Designing a nanobody against the YraK hydrolase domain

A surface that mixes charged side chains, hydrophobic ones and exposed backbone poses a chemical problem: a binder must cover the nonpolar parts while compensating every polar group it takes away from water. Here that surface belonged to the AB hydrolase-1 domain of YraK, an uncharacterized Bacillus subtilis protein. All structures and binding effects below were computed, and only experiments could confirm them.

Target sequence: PIILLVHGGGGDADKFHHVANHLANWYTVVTYDRRGHSRSNLANQIEGYRVETHSDDAHRLLAKITNKPAYVFGSSSGAVIGLDLCIRHPEQVHVMIPHEP

Starting nanobody: QVQLQESGGGLVQAGDSLRLSCAASGRTSSINSMGWFRQAPGKEREFVAGIRWSSGSTHYADFVKGRFTISRDNVKNTVYLQMNSLKPEDTAVYYCAASDLPIGGYNALVYDYWGQGTQVTVSS

Predicted complex (target, then binder):
Amino acid sequence: PIILLVHGGGGDADKFHHVANHLANWYTVVTYDRRGHSRSNLANQIEGYRVETHSDDAHRLLAKITNKPAYVFGSSSGAVIGLDLCIRHPEQVHVMIPHEP
Amino acid sequence: QVQLQESGGGLVQAGDSLRLSCAASGRTSSINSMGWFRQAPGKEREFVAGIRWSSGSTHYADFVKGRFTISRDNVKNTVYLQMNSLKPEDTAVYYCAASDLPIGGYNALVYDYWGQGTQVTVSS
């Protein structure tokens, strides 16, 4: 089964490396850097986009990877994004796991 | 609908520089991000560098440490990887990858289109 990991506003996909390593024993783990994300603090524009825009990106990514519902884990603002994905595209989400929304 | 062709690989000595190119063809207007990955013998494919097409924003793996620079040429629909101060541990097949989503990251599943790879061999 696939699990999508959605990072928060101050994070990136690298924050999930250790969690992803543990989950890979049971899941195909998908991590990504959200739109507007910069590894440079000077150019971080991730917070300039609405939640719906970020969840549309997640929707489109999942649609490219699988036609089956996926697990979704989101941390901080990533949890809000994951909940929006679940509300607007319930057929794509098997379980939504919010962390510290 | 998008084809990617890498070029510029070869055999070089430690300390040398090499410039890789990735030419995109087909439905290139749909590309929103591109990147480079590499795979050494017996290792998993790993992210090297990425670039957002519209903004030009770049991202690098930690091991790059300022030695590699990703850049683009919108007129030629080409992405480059300038590799300086090459080390034997940089020996790998380098793959160009692209996504039609404006997202990135180190995970290969983010990318939809892949080139065939170009071999870079760095001898001591």

Residues are numbered sequentially along each chain, with no antibody scheme. At the start, the binder's CDR3 loop lay across the target's helix bearing Asp57, Arg60, Leu61 and Lys64, its strand at Val29 and Val30, and the loop that follows. Every replacement was made in the binder, and each trial was built on and compared with the best design so far.

Trial 1. The predicted outcome of Leu109→Ile for engagement of the target was a loss. In CDR3, leucine had only grazed target Thr28, Val30, Leu61 and Ile65. The isoleucine variant could not be placed reliably, so contacts offered no explanation. Leucine stayed.

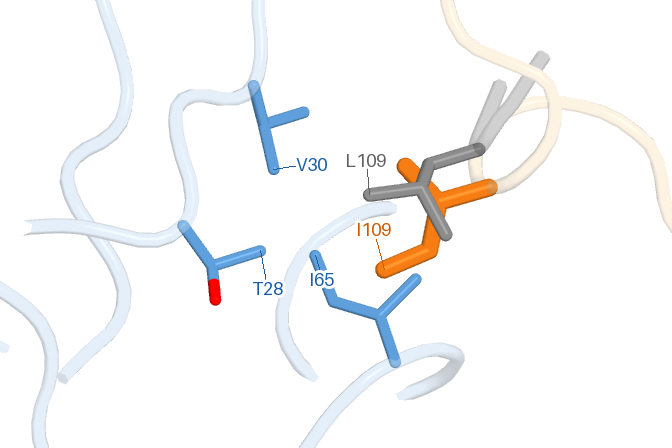
Leu109→Ile near target Thr28, Val30 and Ile65, with the old side chain gray, the new one orange and target residues blue. The close-ups each come from a single predicted structure, whose polar contacts are dashed; only those that persist from model to model count as bonds in the text.

Trial 2. For His59→Gly/Leu109→Val, the prediction was a loss of affinity. Valine packed against target Val30 and Ile65, a reasonable hydrophobic match, but glycine in CDR2 gave up most of histidine's contact with target Arg39. Either change could have been responsible, and neither was kept.

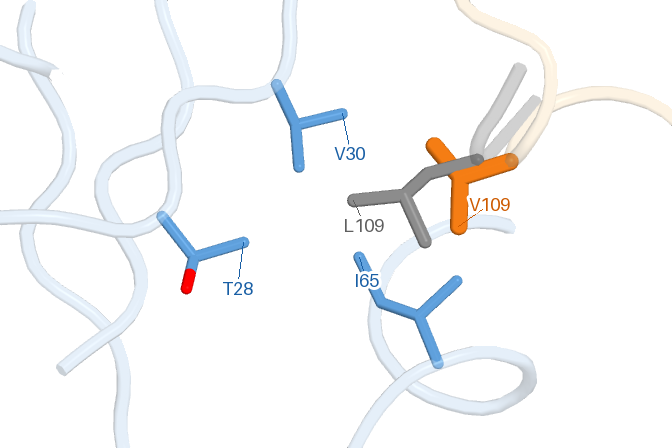
Leu109→Val beside target Thr28, Val30 and Ile65.

Trial 3. What Leu101→Tyr did to modelled binding was weaken it greatly. This CDR3 leucine had rested on the target helix, against Leu61 and the long side chains of Arg60 and Lys64. The variant had no dependable pose; perhaps a rigid aromatic ring was too large for that space. Leucine was retained.

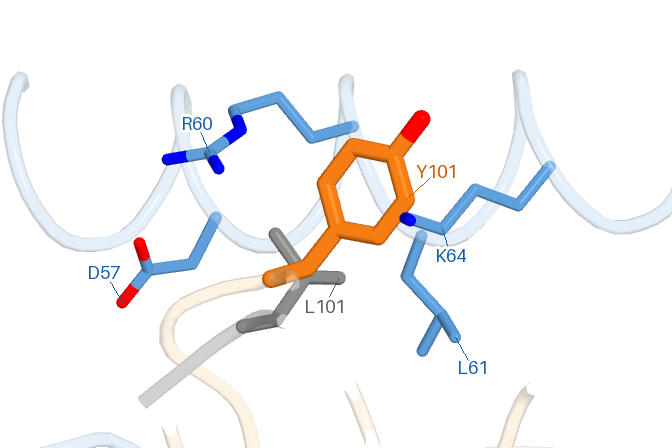
Leu101→Tyr overlaid on the earlier design's pose, with target Asp57, Arg60, Leu61 and Lys64.

Trial 4. With Gly104→His, predicted binding went down. Histidine preserved glycine's backbone-to-backbone hydrogen bond with target Asp33 and added packing there. Binder Tyr106 also gained contact with Asp33, but lost its hydrogen bond to target Thr31, while binder Ile103 left target Leu61 and binder His59 left target Arg39. Accommodating a side chain apparently shifted the loop, and glycine stayed.

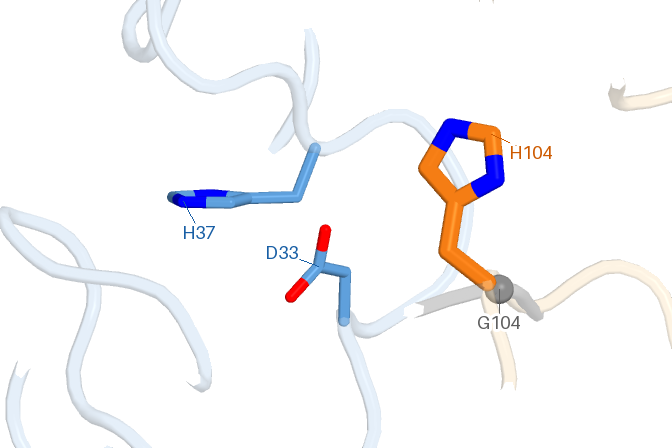
Gly104→His beside target Asp33 and His37.

Trial 5. The bottom line on His59→Tyr/Leu101→Glu was much poorer predicted binding. Histidine had packed against target Arg39 and leucine against the helix, but the variant's position was uncertain. Glutamate might seem suited to target Arg60 and Lys64, yet it would also bring charge near Leu61 and Asp57. Its share of the loss was not isolated, and both replacements were dropped.

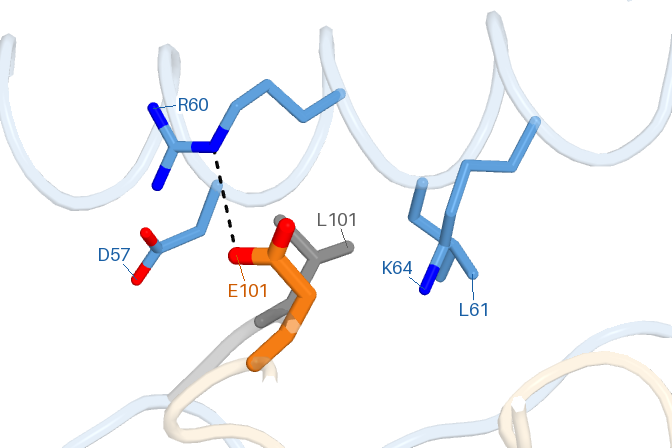
Leu101→Glu with target Asp57, Arg60, Leu61 and Lys64.

Trial 6. The computed outcome of Asp112→Glu was essentially no change. The longer CDR3 side chain kept the salt bridge to target Lys64, though not the packing against it. Charge seemed to matter more than reach, plausibly because lysine is flexible. Aspartate remained.

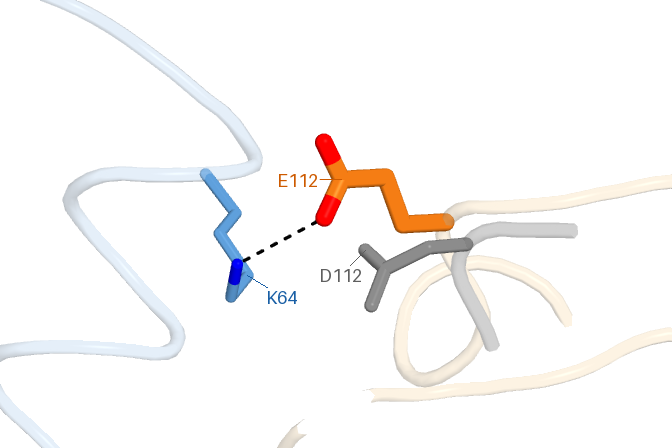
Asp112→Glu beside target Lys64.

Trial 7. For Gly105→Asp, the prediction was a large loss of affinity. This CDR3 glycine had lightly brushed target Asp33 and Arg39. No trustworthy pose emerged, so repulsion between the new carboxylate and Asp33 was only a possible cause. The replacement was discarded.

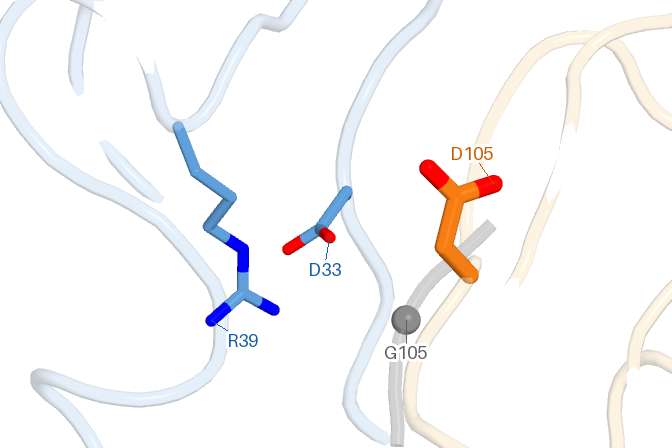
Gly105→Asp overlaid on the earlier design's pose, with target Asp33 and Arg39.

Trial 8. What Leu101→Ser/Tyr106→Trp did to predicted binding was weaken it sharply. Serine removed much of the nonpolar surface that had met the helix. Tryptophan replaced a CDR3 tyrosine that had packed against target Ala13, Asp14 and Thr31 and hydrogen-bonded to Thr31. The variant could not be placed with confidence, nor the two effects separated. Neither was kept.

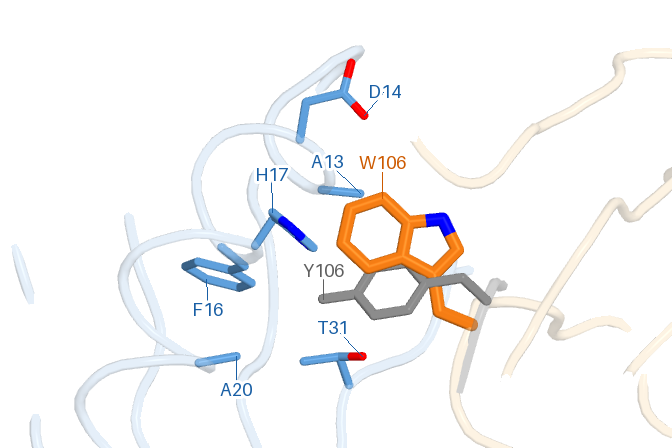
Tyr106→Trp with target Ala13, Asp14, Phe16, His17, Ala20 and Thr31.

Trial 9. With Gly104→Arg, modelled binding fell steeply. Glycine had bonded to the backbone of target Asp33, whereas the variant found no reliable pose. Although Asp33 offered an opposite charge, the same target loop carried Arg34 and Arg39. As with histidine, bulk may have disturbed the backbone pairing. Glycine again stayed.

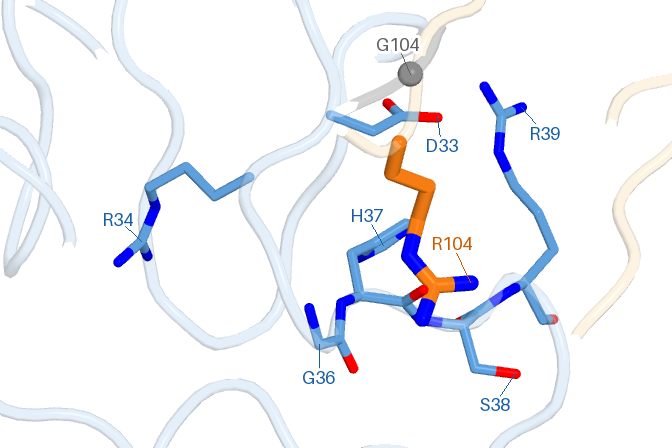
Gly104→Arg overlaid on the earlier design's pose, with target Asp33, Arg34, His37 and Arg39.

Trial 10. The bottom line on Asn107→Thr was that predicted binding was about the same. Threonine lost asparagine's hydrogen bond from CDR3 to the backbone of target Val29, and the binder's His59 and Tyr106 lost their links to target Arg39 and Thr31, respectively. Other gains may have compensated, including a salt bridge from binder Asp100 to target Arg60. Asparagine was retained.

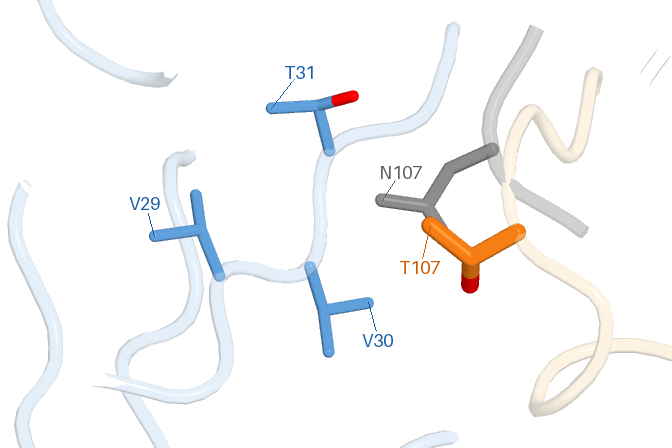
Asn107→Thr beside target Val29, Val30 and Thr31.

Trial 11. The predicted outcome of Arg52→Leu/Gly104→Arg was a loss. In CDR2, leucine gave up arginine's faint contacts with target Asp33, Arg34 and His37. Arg104 kept the backbone bond to Asp33 but sat close to target Arg39, a like charge, and binder Ile103 again left target Leu61. The loss was smaller than with Gly104→Arg alone, perhaps because removing Arg52 eased the crowding of positive charges. Both were dropped.

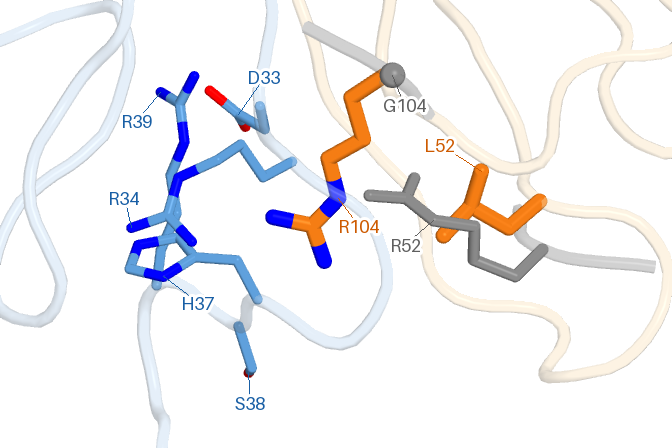
Gly104→Arg/Arg52→Leu with target Asp33, Arg34, His37, Ser38 and Arg39.

Trial 12. For Ser55→Asp/Asn107→Tyr, the prediction was a gain of affinity. In CDR2, Asp55 packed against target Ile46, where serine had made no lasting contact. Tyr107 kept the hydrogen bond to the backbone of target Val29, added one to that of Thr31, and packed against Val30 and Thr31; a ring with a hydroxyl can serve both roles. Binder Thr58 and Asp100 gained bonds to target Ser38 and Arg60, respectively, while binder His59 and Tyr106 lost some contacts. Neither replacement could be credited alone, and together they became the best design so far.

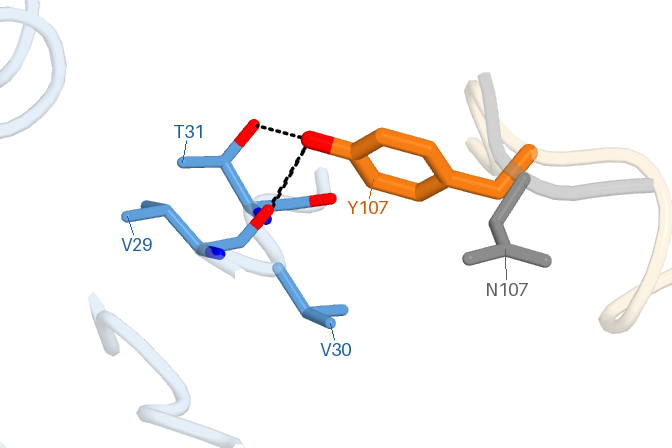
Asn107→Tyr with target Val29, Val30 and Thr31, the old binder overlaid on the new pose.

Trial 13. What Asp55→Pro/Ser99→Arg did to computed binding was weaken it greatly. Asp55 had packed against target Ile46, and Ser99 in CDR3 had just reached target Lys64. Proline could have distorted CDR2, or arginine repelled Lys64, but the pose was too uncertain to tell. Neither was carried forward.

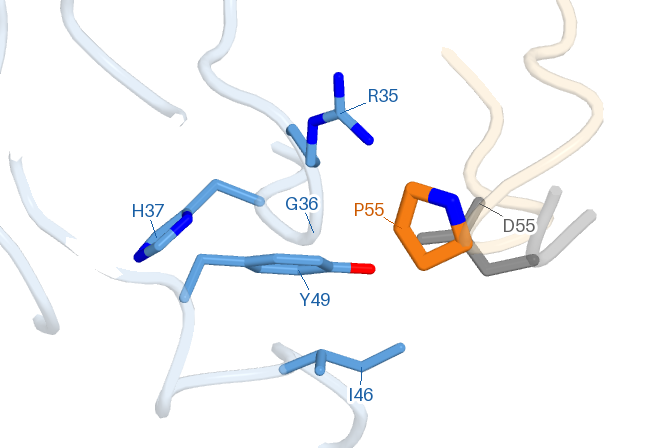
Asp55→Pro overlaid on the earlier design's pose, with target Arg35, His37, Ile46 and Tyr49.

Trial 14. With Gly105→Ala, predicted binding went up greatly. Neither residue made lasting target contact in this background. Binder Val110 gained packing against target Leu61, and binder Arg52 lost a hydrogen bond to the backbone of target Arg34, which hardly explained so large a gain. A methyl group may have steadied CDR3 without the charge and bulk of the aspartate tried earlier. This became the best design so far.

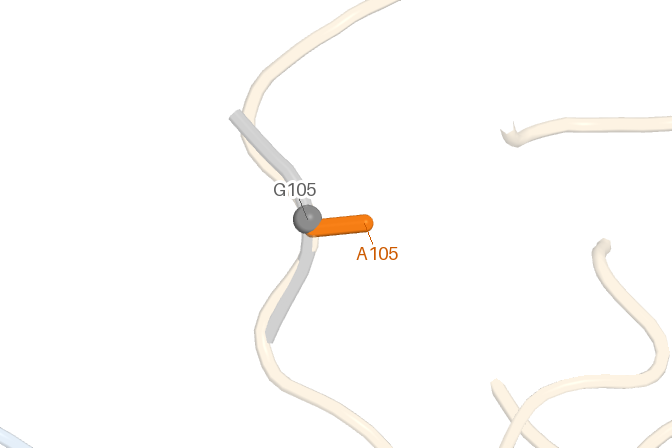
Gly105→Ala, with no target residue close enough to be drawn.

Trial 15. The bottom line on Asn32→Gly was poorer predicted binding. This CDR1 position had no persistent target contact before or after, yet binder Tyr60 lost its backbone hydrogen bond to target Ser40. The effect was presumably indirect, perhaps through looser loops. Asparagine stayed.

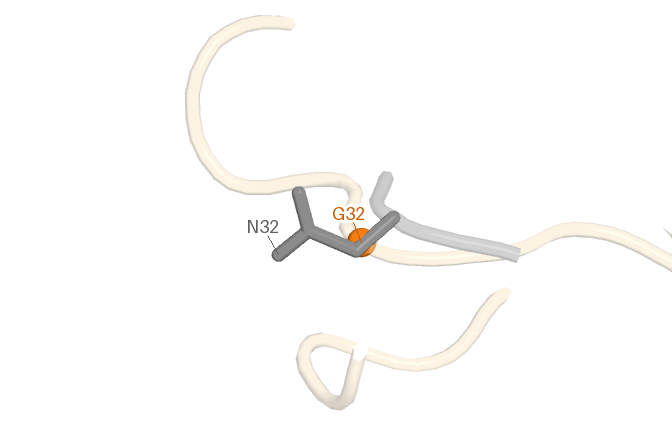
Asn32→Gly, with no target residue near enough to be shown.

Trial 16. The modelled outcome of Pro102→Ala/Leu109→Arg was a large loss. In CDR3, alanine surrendered most of proline's packing against target Arg35, along with its backbone rigidity. Arg109 still packed against target Ile65 and added a hydrogen bond to its backbone, but binder Tyr60 lost its bond to target Ser40. The causes could not be separated, and both replacements were rejected.

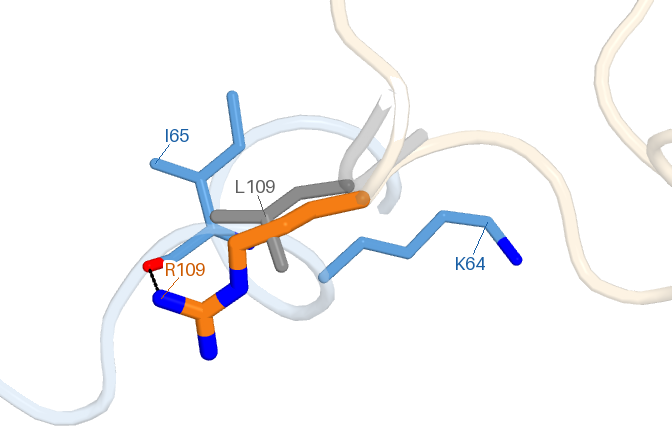
Leu109→Arg beside target Lys64 and Ile65.

The best design overall came from trial 14 and carried Ser55→Asp/Gly105→Ala/Asn107→Tyr. It was predicted to bind far better than the starting nanobody, with a confidently modelled interface.

Final nanobody: QVQLQESGGGLVQAGDSLRLSCAASGRTSSINSMGWFRQAPGKEREFVAGIRWSDGSTHYADFVKGRFTISRDNVKNTVYLQMNSLKPEDTAVYYCAASDLPIGAYYALVYDYWGQGTQVTVSS

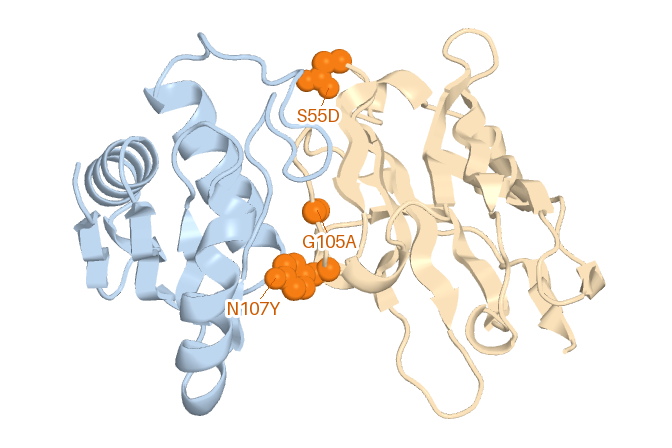
The whole final complex, with the target pale blue, the binder pale orange and side chains that differ from the start as orange spheres.

Against this target, the predictions favored an interface carried mainly by CDR3. Aliphatic Leu101, Ile103 and Val110 covered target Leu61, with Leu109 on Ile65 and Pro102 on Arg35. Acidic Asp100 paired with target Arg60 and Lys64, and either acid at binder position 112 served Lys64. Gly104 bonded to the backbone of target Asp33, followed by a small, neutral alanine at 105. Tyrosines combined packing with hydrogen bonding, Tyr106 at target Asp33 and Arg39, and Tyr107 at Val30 and Thr31. Outside CDR3, binder Arg52, Asp55, Thr58 and Tyr60 met target His37, Ile46, Ser38 and Ser40, respectively.

The predictions argued against bulky side chains at binder position 104, aspartate at 105 and glycine at 32. They also favored keeping leucine at 101 and 109, since every variant that replaced either fared worse, although most carried a second replacement.